Minibinder design against an MmcQ/YjbR family protein

The target was an MmcQ/YjbR family DNA-binding protein from Bacillota, or possibly one domain of it. Target sequence: MTLEELTEYCLSYPSSYEDHPFGEGWTAIRHQGNQKLFALILHNYNGHVSVNLKCEPERSDFLRNAFSEVIPGYHMNKEHWNTVNVEGNLPVEDVQGMIKHSYELTRPKRVKKKSEA

The site spanned strands and neighbouring loops, and mixed aromatic side chains with charged ones. The starting design, an 80-residue minibinder, met it mainly through helices 2 and 3. Starting sequence: MEELKKKVKKMNKKELGAYLWMILSGKAGVYDDEVLDIILDLASGRAKDEEEAFEKLEKVAKKTPMAEPLLAIINAMRER

The predicted pose of the binder on its target:
């Protein structure tokens, strides 16, 4: 995914907005409802576009062991955040699934609907 | 410290926010989501109560071995 494609995809989520709190080189995608960050786009991390995404710790462990593109979150809580190289060999659908997971973890609480299983 | 003070003088509020977070989440070993959220709100001009936000950051900084440089950055942000 390119920087533009990644940004547009993140902004396709309901009530999301783009912010540049750290100036150029970083794009924060946040929820309007609670101002929480769900994607921190790194325009150039080691020569690639990458994104910091929130993740459940057990899923994070799995992803880091399964994919070299997924590493502990750069300047983030390492238990709950990954840095994902979006220019590597990960299928776009897998990257999109990780973005969706981060979006759901951070959105304003909505009653019910969450699976109990 | 002298290099820090010179560097800080040339930075705008967003650059100071980024710098503050990089030191906190790096050498200071602080990467709590709440701390990041406070910095993002301050840098974006979205904090509901800026003085309360700065006071929270000062308390965090004072608990680290990097208190002096962190407080200098926080005070520079406050002045912007």
């Amino acid at each position: 995914m390119t920087l533009e494609e990644l940004t547009e995809y993140c902004l396709s989520y309901p009530s999301s907005y783009e912010d540049h709190p750290f100036g150029e080189g970083w794009t924060a995608i946040r929820h309007q409802g609670n101002q929480k960050l769900f994607a921190l786009i790194l325009h150039n991390y080691n020569g690639h576009v990458s994104v910091n995404l929130k993740c459940e710790p057990e899923r994070s462990d799995f992803l880091r062991n399964a994919f070299s593109e997924v590493i502990p979150g750069y300047h983030m809580n390492k238990e709950h955040w990954n840095t994902v190289n979006v220019e590597g060999n990960l299928p776009v659908e897998d990257v999109q699934g990780m973005i969706k997971h981060s979006y759901e973890l951070t959105r304003p609480k909505r009653v019910k609907k969450k699976s109990e299983a | 410290m002298e290099e820090l003070k010179k560097k800080v003088k040339k930075m705008n509020k967003k650059e100071l926010g980024a710098y503050l977070w990089m030191i906190l989440s790096g050498k200071a070993g602080v990467y709590d989501d709440e701390v990041l959220d406070i910095i993002l709100d301050l840098a974006s001009g979205r904090a509901k109560d800026e003085e309360e936000a700065f006071e929270k950051l000062e308390k965090v900084a004072k608990k680290t071995p990097m208190a002096e440089p962190l407080l200098a950055i926080i005070n520079a942000m406050r002045e912007r």

Every structure and binding effect described here was computed rather than measured. Each mutant was made from and compared with the parent, meaning the best design up to that point, and all edits were in the binder.

The p.Ser25Leu, p.Leu40Gln, p.Asp41Gln mutant was predicted to bind far less tightly than the parent. Binder Ser25 had hydrogen-bonded to target His75, binder Leu40 had rested against target Pro21, Phe22, Arg30 and Leu37, and binder Asp41 had formed a salt bridge with target Arg30. The mutant could not be placed reliably. A polar amide probably suited the leucine's largely nonpolar surroundings poorly, but any of the edits could have contributed.

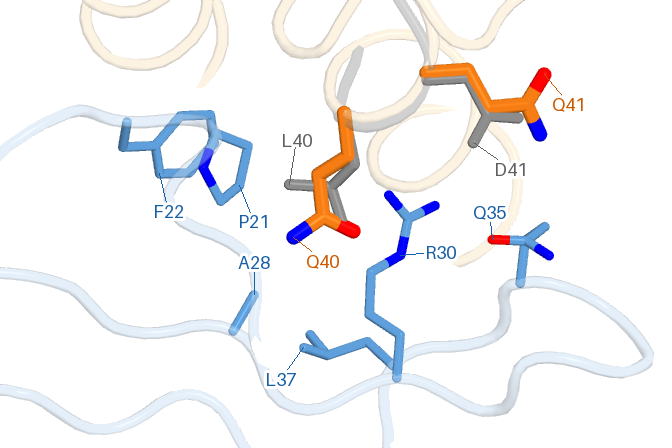
Edits p.Leu40Gln and p.Asp41Gln on the parent's pose, with old side chains gray, new ones orange, and target Pro21, Phe22, Arg30 and Leu37 blue. The close-ups each come from a single predicted structure, whose polar contacts are dashed; the text follows the consensus of the predictions, so the two can differ.

In simulations of the complex, the p.Gly26Asn, p.Asp33Leu, p.Ala43Ile mutant was computed to bind far less favorably than the parent and had no dependable orientation. Binder Gly26 had only grazed target His75, and binder Ala43 had touched target Pro21. Binder Asp33, in helix 3, had made a salt bridge to target Lys54 and a hydrogen bond to target Trp81. Leucine could supply neither bond, although added bulk at the other positions may also have mattered.

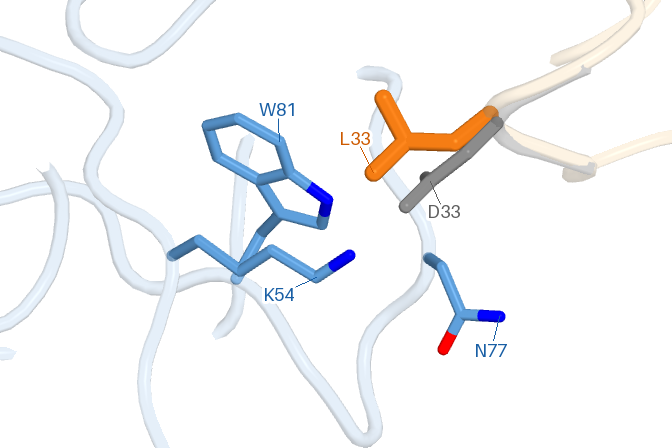
Edit p.Asp33Leu on the parent's pose, with target Lys54, Asn77 and Trp81.

With p.Trp21Phe and p.Asp41Ser, binding was expected to increase relative to the parent. In helix 2, binder Trp21 had packed against target Phe22 and His75 and hydrogen-bonded to the latter's backbone. Phenylalanine gave up that bond but kept the packing and added target Trp26, perhaps because the smaller ring fitted better. Binder Ser41 replaced the salt bridge to target Arg30 with a hydrogen bond. Elsewhere, binder Tyr31 reached target His75, and binder Leu36 and Asp37 reached target Leu37, although Leu36 left target Phe22. Neither edit could be credited separately, and both were carried forward.

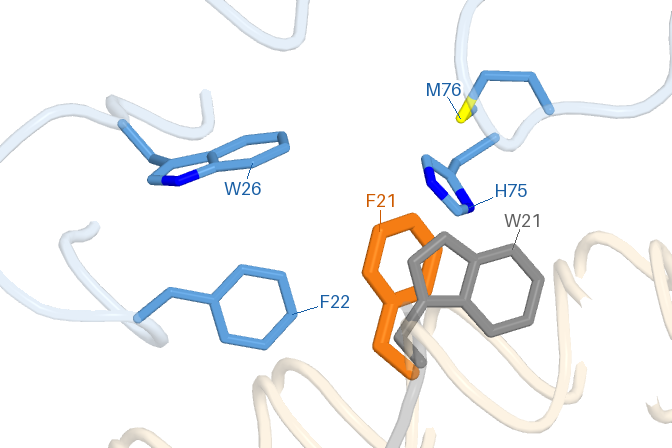
Edit p.Trp21Phe with target Phe22, Trp26, His75 and Met76.

Model output for p.Tyr31Phe with p.Asp33Gly showed severely impaired binding, with no trustworthy arrangement of the complex. Binder Tyr31, in a loop, had lain against target His75, Met76 and Asn77. Phenylalanine removed only its hydroxyl, whereas glycine at binder position 33 removed the whole side chain that had engaged target Lys54 and Trp81. The latter seemed the likelier cause, though it was not isolated.

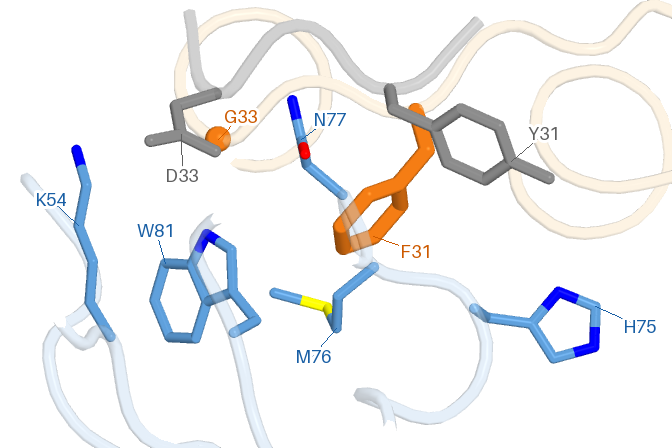
Edits p.Tyr31Phe and p.Asp33Gly on the parent's pose, with target Lys54, His75, Met76, Asn77 and Trp81.

The predicted affinity conferred by p.Arg46Lys trailed that of the parent. From the loop after helix 3, both arginine and lysine packed against target Tyr17 and formed a salt bridge with target Asp19. The contacts therefore did not explain the loss, and keeping the charge was apparently not enough.

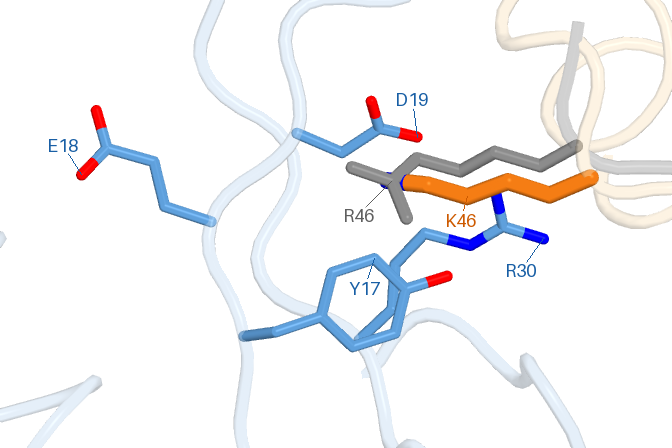
Edit p.Arg46Lys with target Tyr17, Glu18, Asp19 and Arg30.

The p.Leu40Phe, p.Ser41Asp mutant was predicted to bind much more weakly than the parent, and its position on the target was uncertain. The ring may have been too bulky for the leucine's place among target Pro21, Phe22, Arg30 and Leu37. The other edit restored the starting aspartate where serine had bonded to target Arg30, and its share of the loss was unknown.

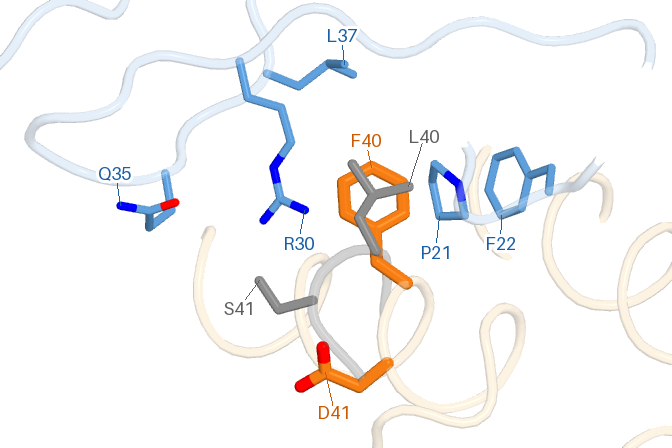
Edits p.Leu40Phe and p.Ser41Asp with target Pro21, Phe22, Arg30 and Leu37.

In the simulated complex, the p.Met22Phe mutant was predicted to bind about as favorably as the parent. Binder Met22, in helix 2, had touched target His75, and phenylalanine reached target Trp26 as well. The extra aromatic contact brought no clear benefit, and the parent was retained.

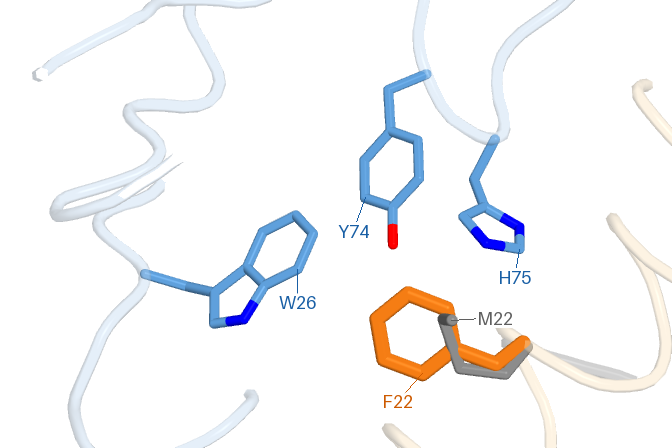
Edit p.Met22Phe with target Trp26, Tyr74 and His75.

With p.Leu36Arg, p.Leu40Val and p.Ala43Leu, binding was expected to fall sharply, and no reliable complex emerged. These positions formed a nonpolar stripe on helix 3, with binder Leu36 against target Leu37 and Met76, and binder Leu40 and Ala43 sharing target Pro21. Adding a charge, shortening one side chain and enlarging another could each have spoiled that fit.

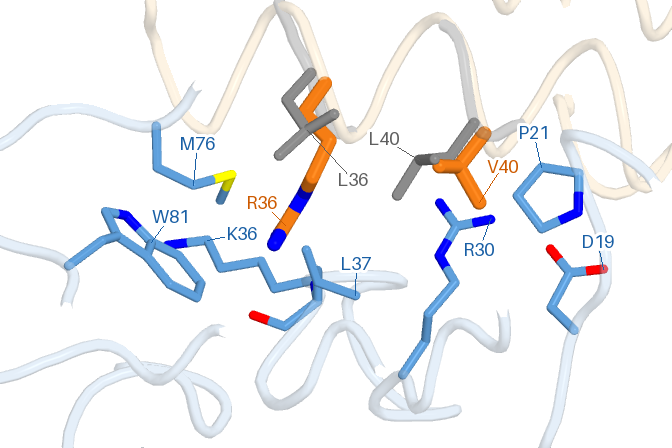
Edits p.Leu40Val and p.Leu36Arg on the parent's pose, with target Pro21, Arg30, Leu37 and Met76.

For p.Tyr31Phe, p.Asp33Val and p.Leu36Met together, the model reported greatly impaired binding and no settled placement. Binder Tyr31 and Leu36 had both contacted target Met76, and their replacements were fairly conservative. Valine could not reproduce the aspartate's bonds to target Lys54 and Trp81, which again suggested binder position 33 as the cause without proving it.

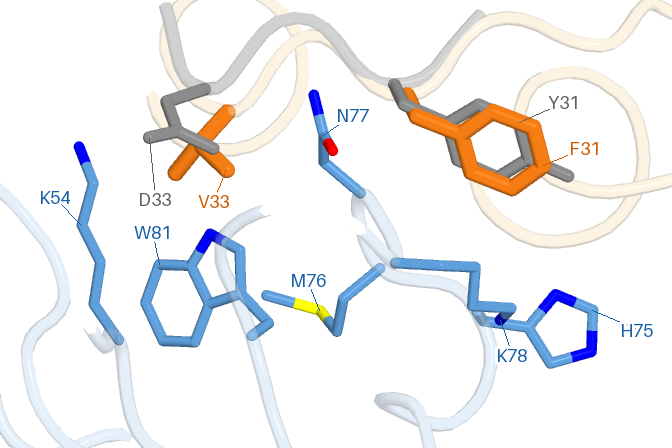
Edits p.Tyr31Phe and p.Asp33Val on the parent's pose, with target Lys54, His75, Met76, Asn77 and Trp81.

The computed affinity with p.Leu40Ala fell far short of the parent's, and the binding geometry became uncertain. A methyl group presumably could not fill the space that leucine had occupied between target Pro21, Phe22, Arg30 and Leu37. As a lone edit, this pointed directly to binder Leu40 as an anchor.

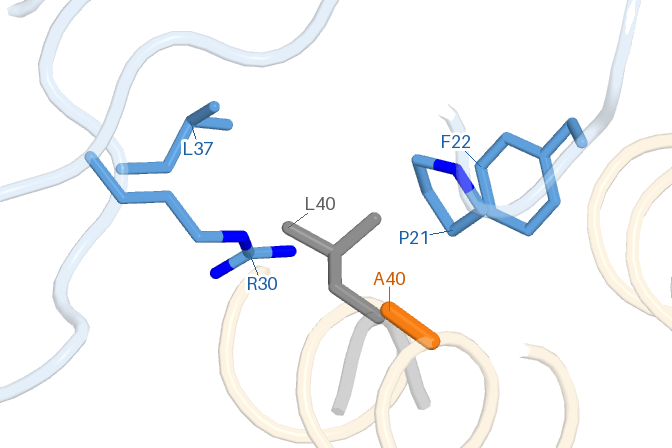
Edit p.Leu40Ala with target Pro21, Phe22, Arg30 and Leu37.

The p.Leu36Thr, p.Leu40Tyr mutant was predicted to hold the target far less tightly than the parent and could not be positioned with confidence. Both binder leucines had leaned on target Leu37. Threonine was shorter, tyrosine was larger, and each brought a hydroxyl, so shape and polarity were both plausible causes.

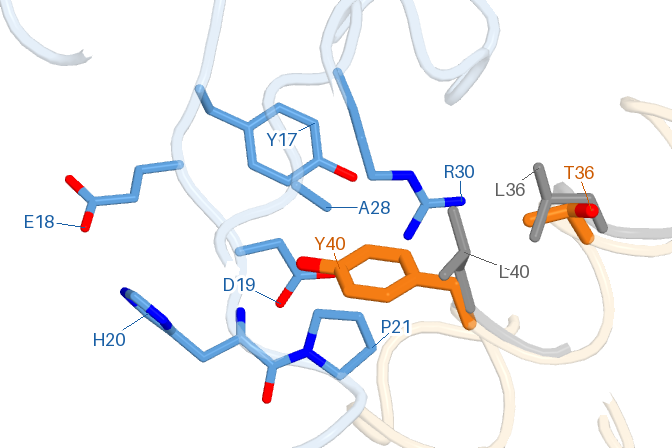
Edits p.Leu40Tyr and p.Leu36Thr on the parent's pose, with target Tyr17, Asp19, Pro21 and Arg30.

In simulations, the p.Ala18Leu mutant was computed to bind far more favorably than the parent. Binder Ala18, in helix 2, had touched only target Phe22. Leucine kept that contact and extended to target Trp26, while binder Ser44 gained packing against target Pro21. The longer nonpolar side chain probably filled unused space beside the two aromatic rings. This mutant became the parent.

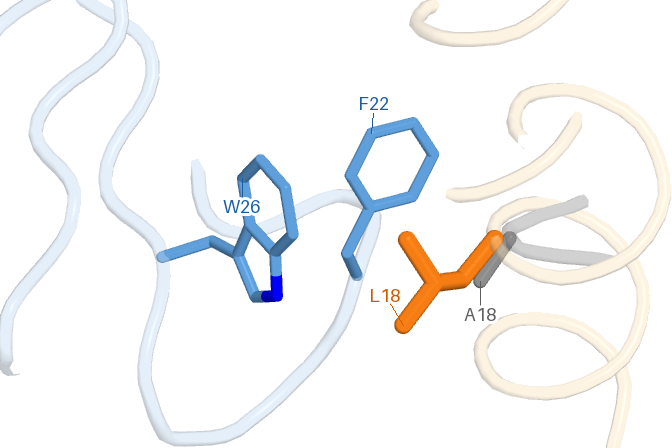
Edit p.Ala18Leu with target Phe22 and Trp26.

With p.Val8Ile, p.Met22Phe and p.Glu79Arg, binding was expected to stay roughly level with the parent. Binder positions 8 and 79, in helices 1 and 5, made no lasting contact with the target before or after. At binder position 22, phenylalanine added target Trp26 to the methionine's contacts with target Tyr74 and His75, while binder Leu36 lost target Leu37. The edits were not kept.

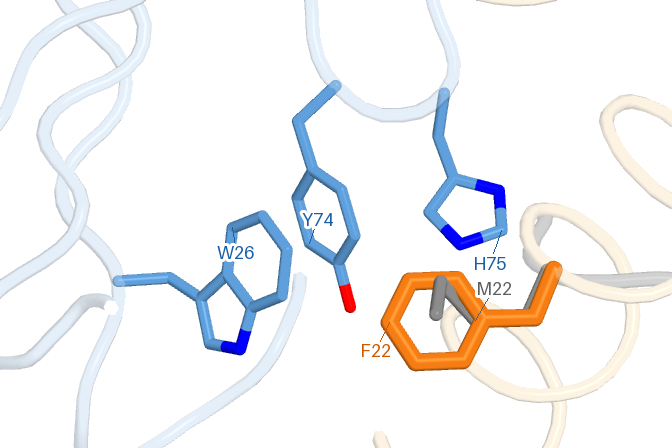
Edit p.Met22Phe with target Trp26, Tyr74 and His75.

Model output for p.Phe21Arg indicated heavily impaired binding, without a credible bound structure. Binder Phe21 had nestled among target Phe22, Trp26 and His75. Arginine probably lost the ring's close fit and put a charge where it was costly to bury.

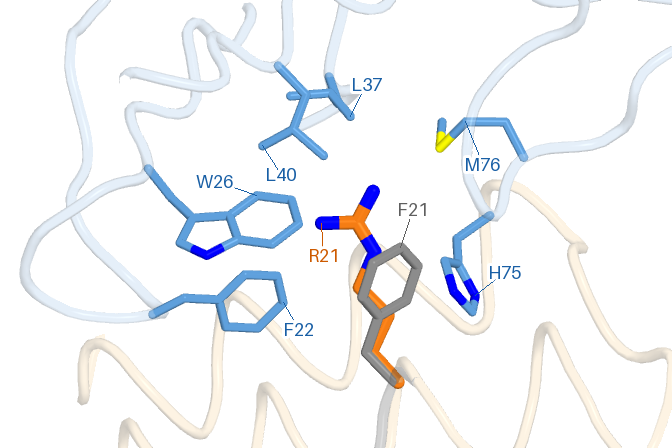
Edit p.Phe21Arg on the parent's pose, with target Phe22, Trp26, His75 and Met76.

The predicted affinity conferred by p.Ala43Leu trailed the parent's by a wide margin. Leucine kept the alanine's contact with target Pro21 and added target Phe22. However, binder Leu36, Ile39 and Ser44 lost their packing against target Leu37, Phe22 and Pro21, respectively. The larger side chain may have wedged helix 3 out of its seat, so that a local gain cost contacts along the helix.

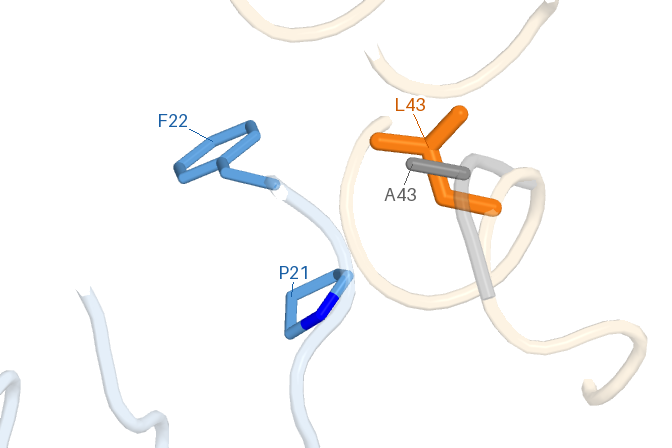
Edit p.Ala43Leu with target Pro21 and Phe22.

The p.Lys14Met, p.Asp37Tyr, p.Ser41Gln mutant was predicted to bind much less tightly than the parent, in no well-defined orientation. Binder Lys14 and Asp37 had hydrogen-bonded to the backbones of target His20 and Leu37, respectively, and binder Asp37 and Ser41 had both bonded to target Arg30. Such bonds depend on reach and direction, so the replacements probably disrupted them, though no single edit could be blamed.

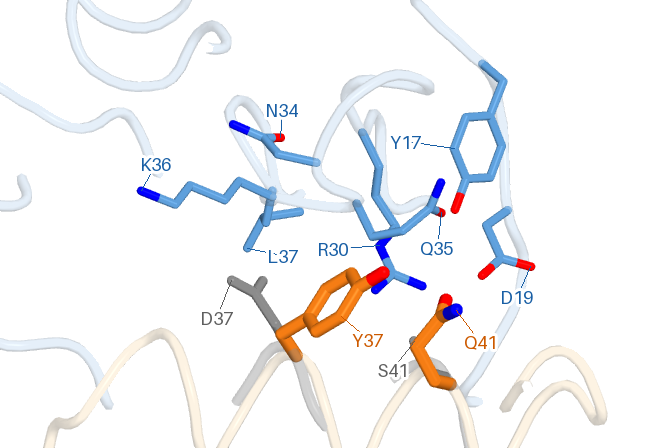
Edits p.Asp37Tyr and p.Ser41Gln on the parent's pose, with target Arg30, Gln35, Lys36 and Leu37.

In the simulated complex, the p.Leu40Met mutant was predicted to bind less favorably than the parent. Methionine still met target Pro21, Phe22, Arg30 and Leu37, but binder Leu36, Ser44 and Arg46 lost packing against target Leu37, Pro21 and Asp19, respectively. The loss was milder than with alanine, suggesting that a similar size helped but leucine's branched shape also mattered.

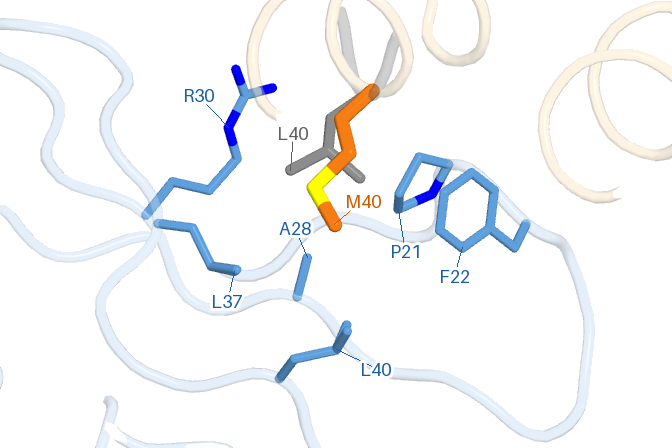
Edit p.Leu40Met with target Pro21, Phe22, Arg30 and Leu37.

With p.Met22Phe, p.Ile23Thr and p.Ala67Glu, binding was expected to rise relative to the parent. The new phenylalanine again added target Trp26 to contacts with target Tyr74 and His75, while binder Ser44 lost target Pro21. Binder positions 23 and 67, in helices 2 and 5, had no persistent target contact in either form. Since p.Met22Phe had made little difference in earlier mutants, the contacts did not explain the gain. All three edits were carried forward.

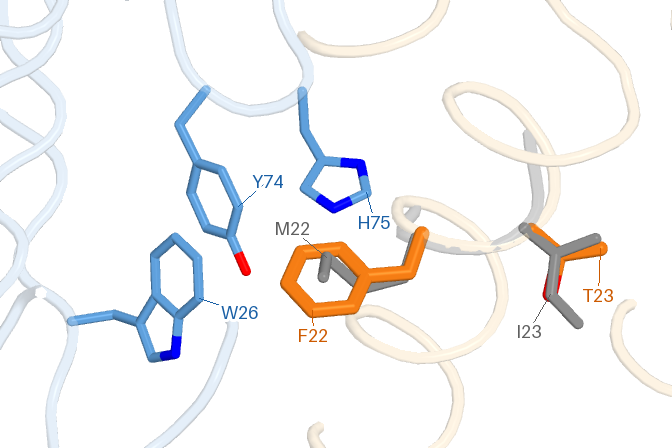
Edits p.Met22Phe and p.Ile23Thr with target Trp26, Tyr74 and His75.

For p.Asp33Met, the model gave strongly impaired binding and no reliable placement. Methionine could form neither the salt bridge to target Lys54 nor an equivalent hydrogen bond to target Trp81. This lone edit agreed with the mutants carrying leucine, glycine or valine here, and suggested that the carboxylate was needed.

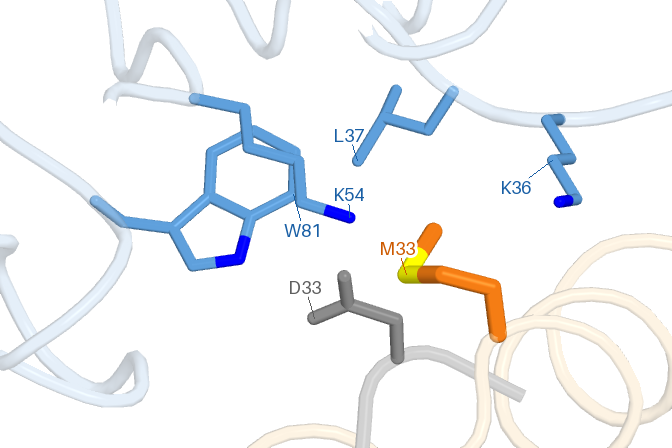
Edit p.Asp33Met with target Lys36, Leu37, Lys54 and Trp81.

The best design overall carried p.Ala18Leu, p.Trp21Phe, p.Met22Phe, p.Ile23Thr, p.Asp41Ser and p.Ala67Glu. It was predicted to bind far better than the starting design, and its interface was modelled with confidence. Final sequence: MEELKKKVKKMNKKELGLYLFFTLSGKAGVYDDEVLDIILSLASGRAKDEEEAFEKLEKVAKKTPMEEPLLAIINAMRER

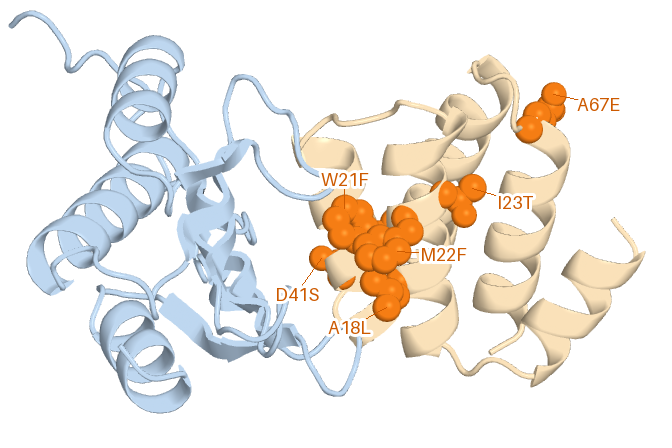
The whole final complex, with the target pale blue, the binder pale orange, and side chains that differ from the start as orange spheres.

Taken together, the predictions favored a nonpolar face on helix 2 against target Phe22, Trp26 and His75. Leucine at binder position 18 gave the clearest single gain, and position 21 suited phenylalanine but not arginine. Position 22 accepted methionine or phenylalanine.

On helix 3, the predictions favored binder Asp33 facing target Lys54 and Trp81, binder Leu40 in preference to every replacement tried, and the small binder Ala43 against target Pro21. In the following loop, binder Arg46 was preferred to lysine beside target Asp19. The hydrogen-bonding binder residues Lys14, Ser25, Asp37 and Ser41 also seemed worth keeping, as did the packing residues Tyr31 and Leu36, although all were changed only in combinations. The changes to avoid in the binder were removing the carboxylate at position 33, reshaping position 40, enlarging position 43 and putting a charge at position 21.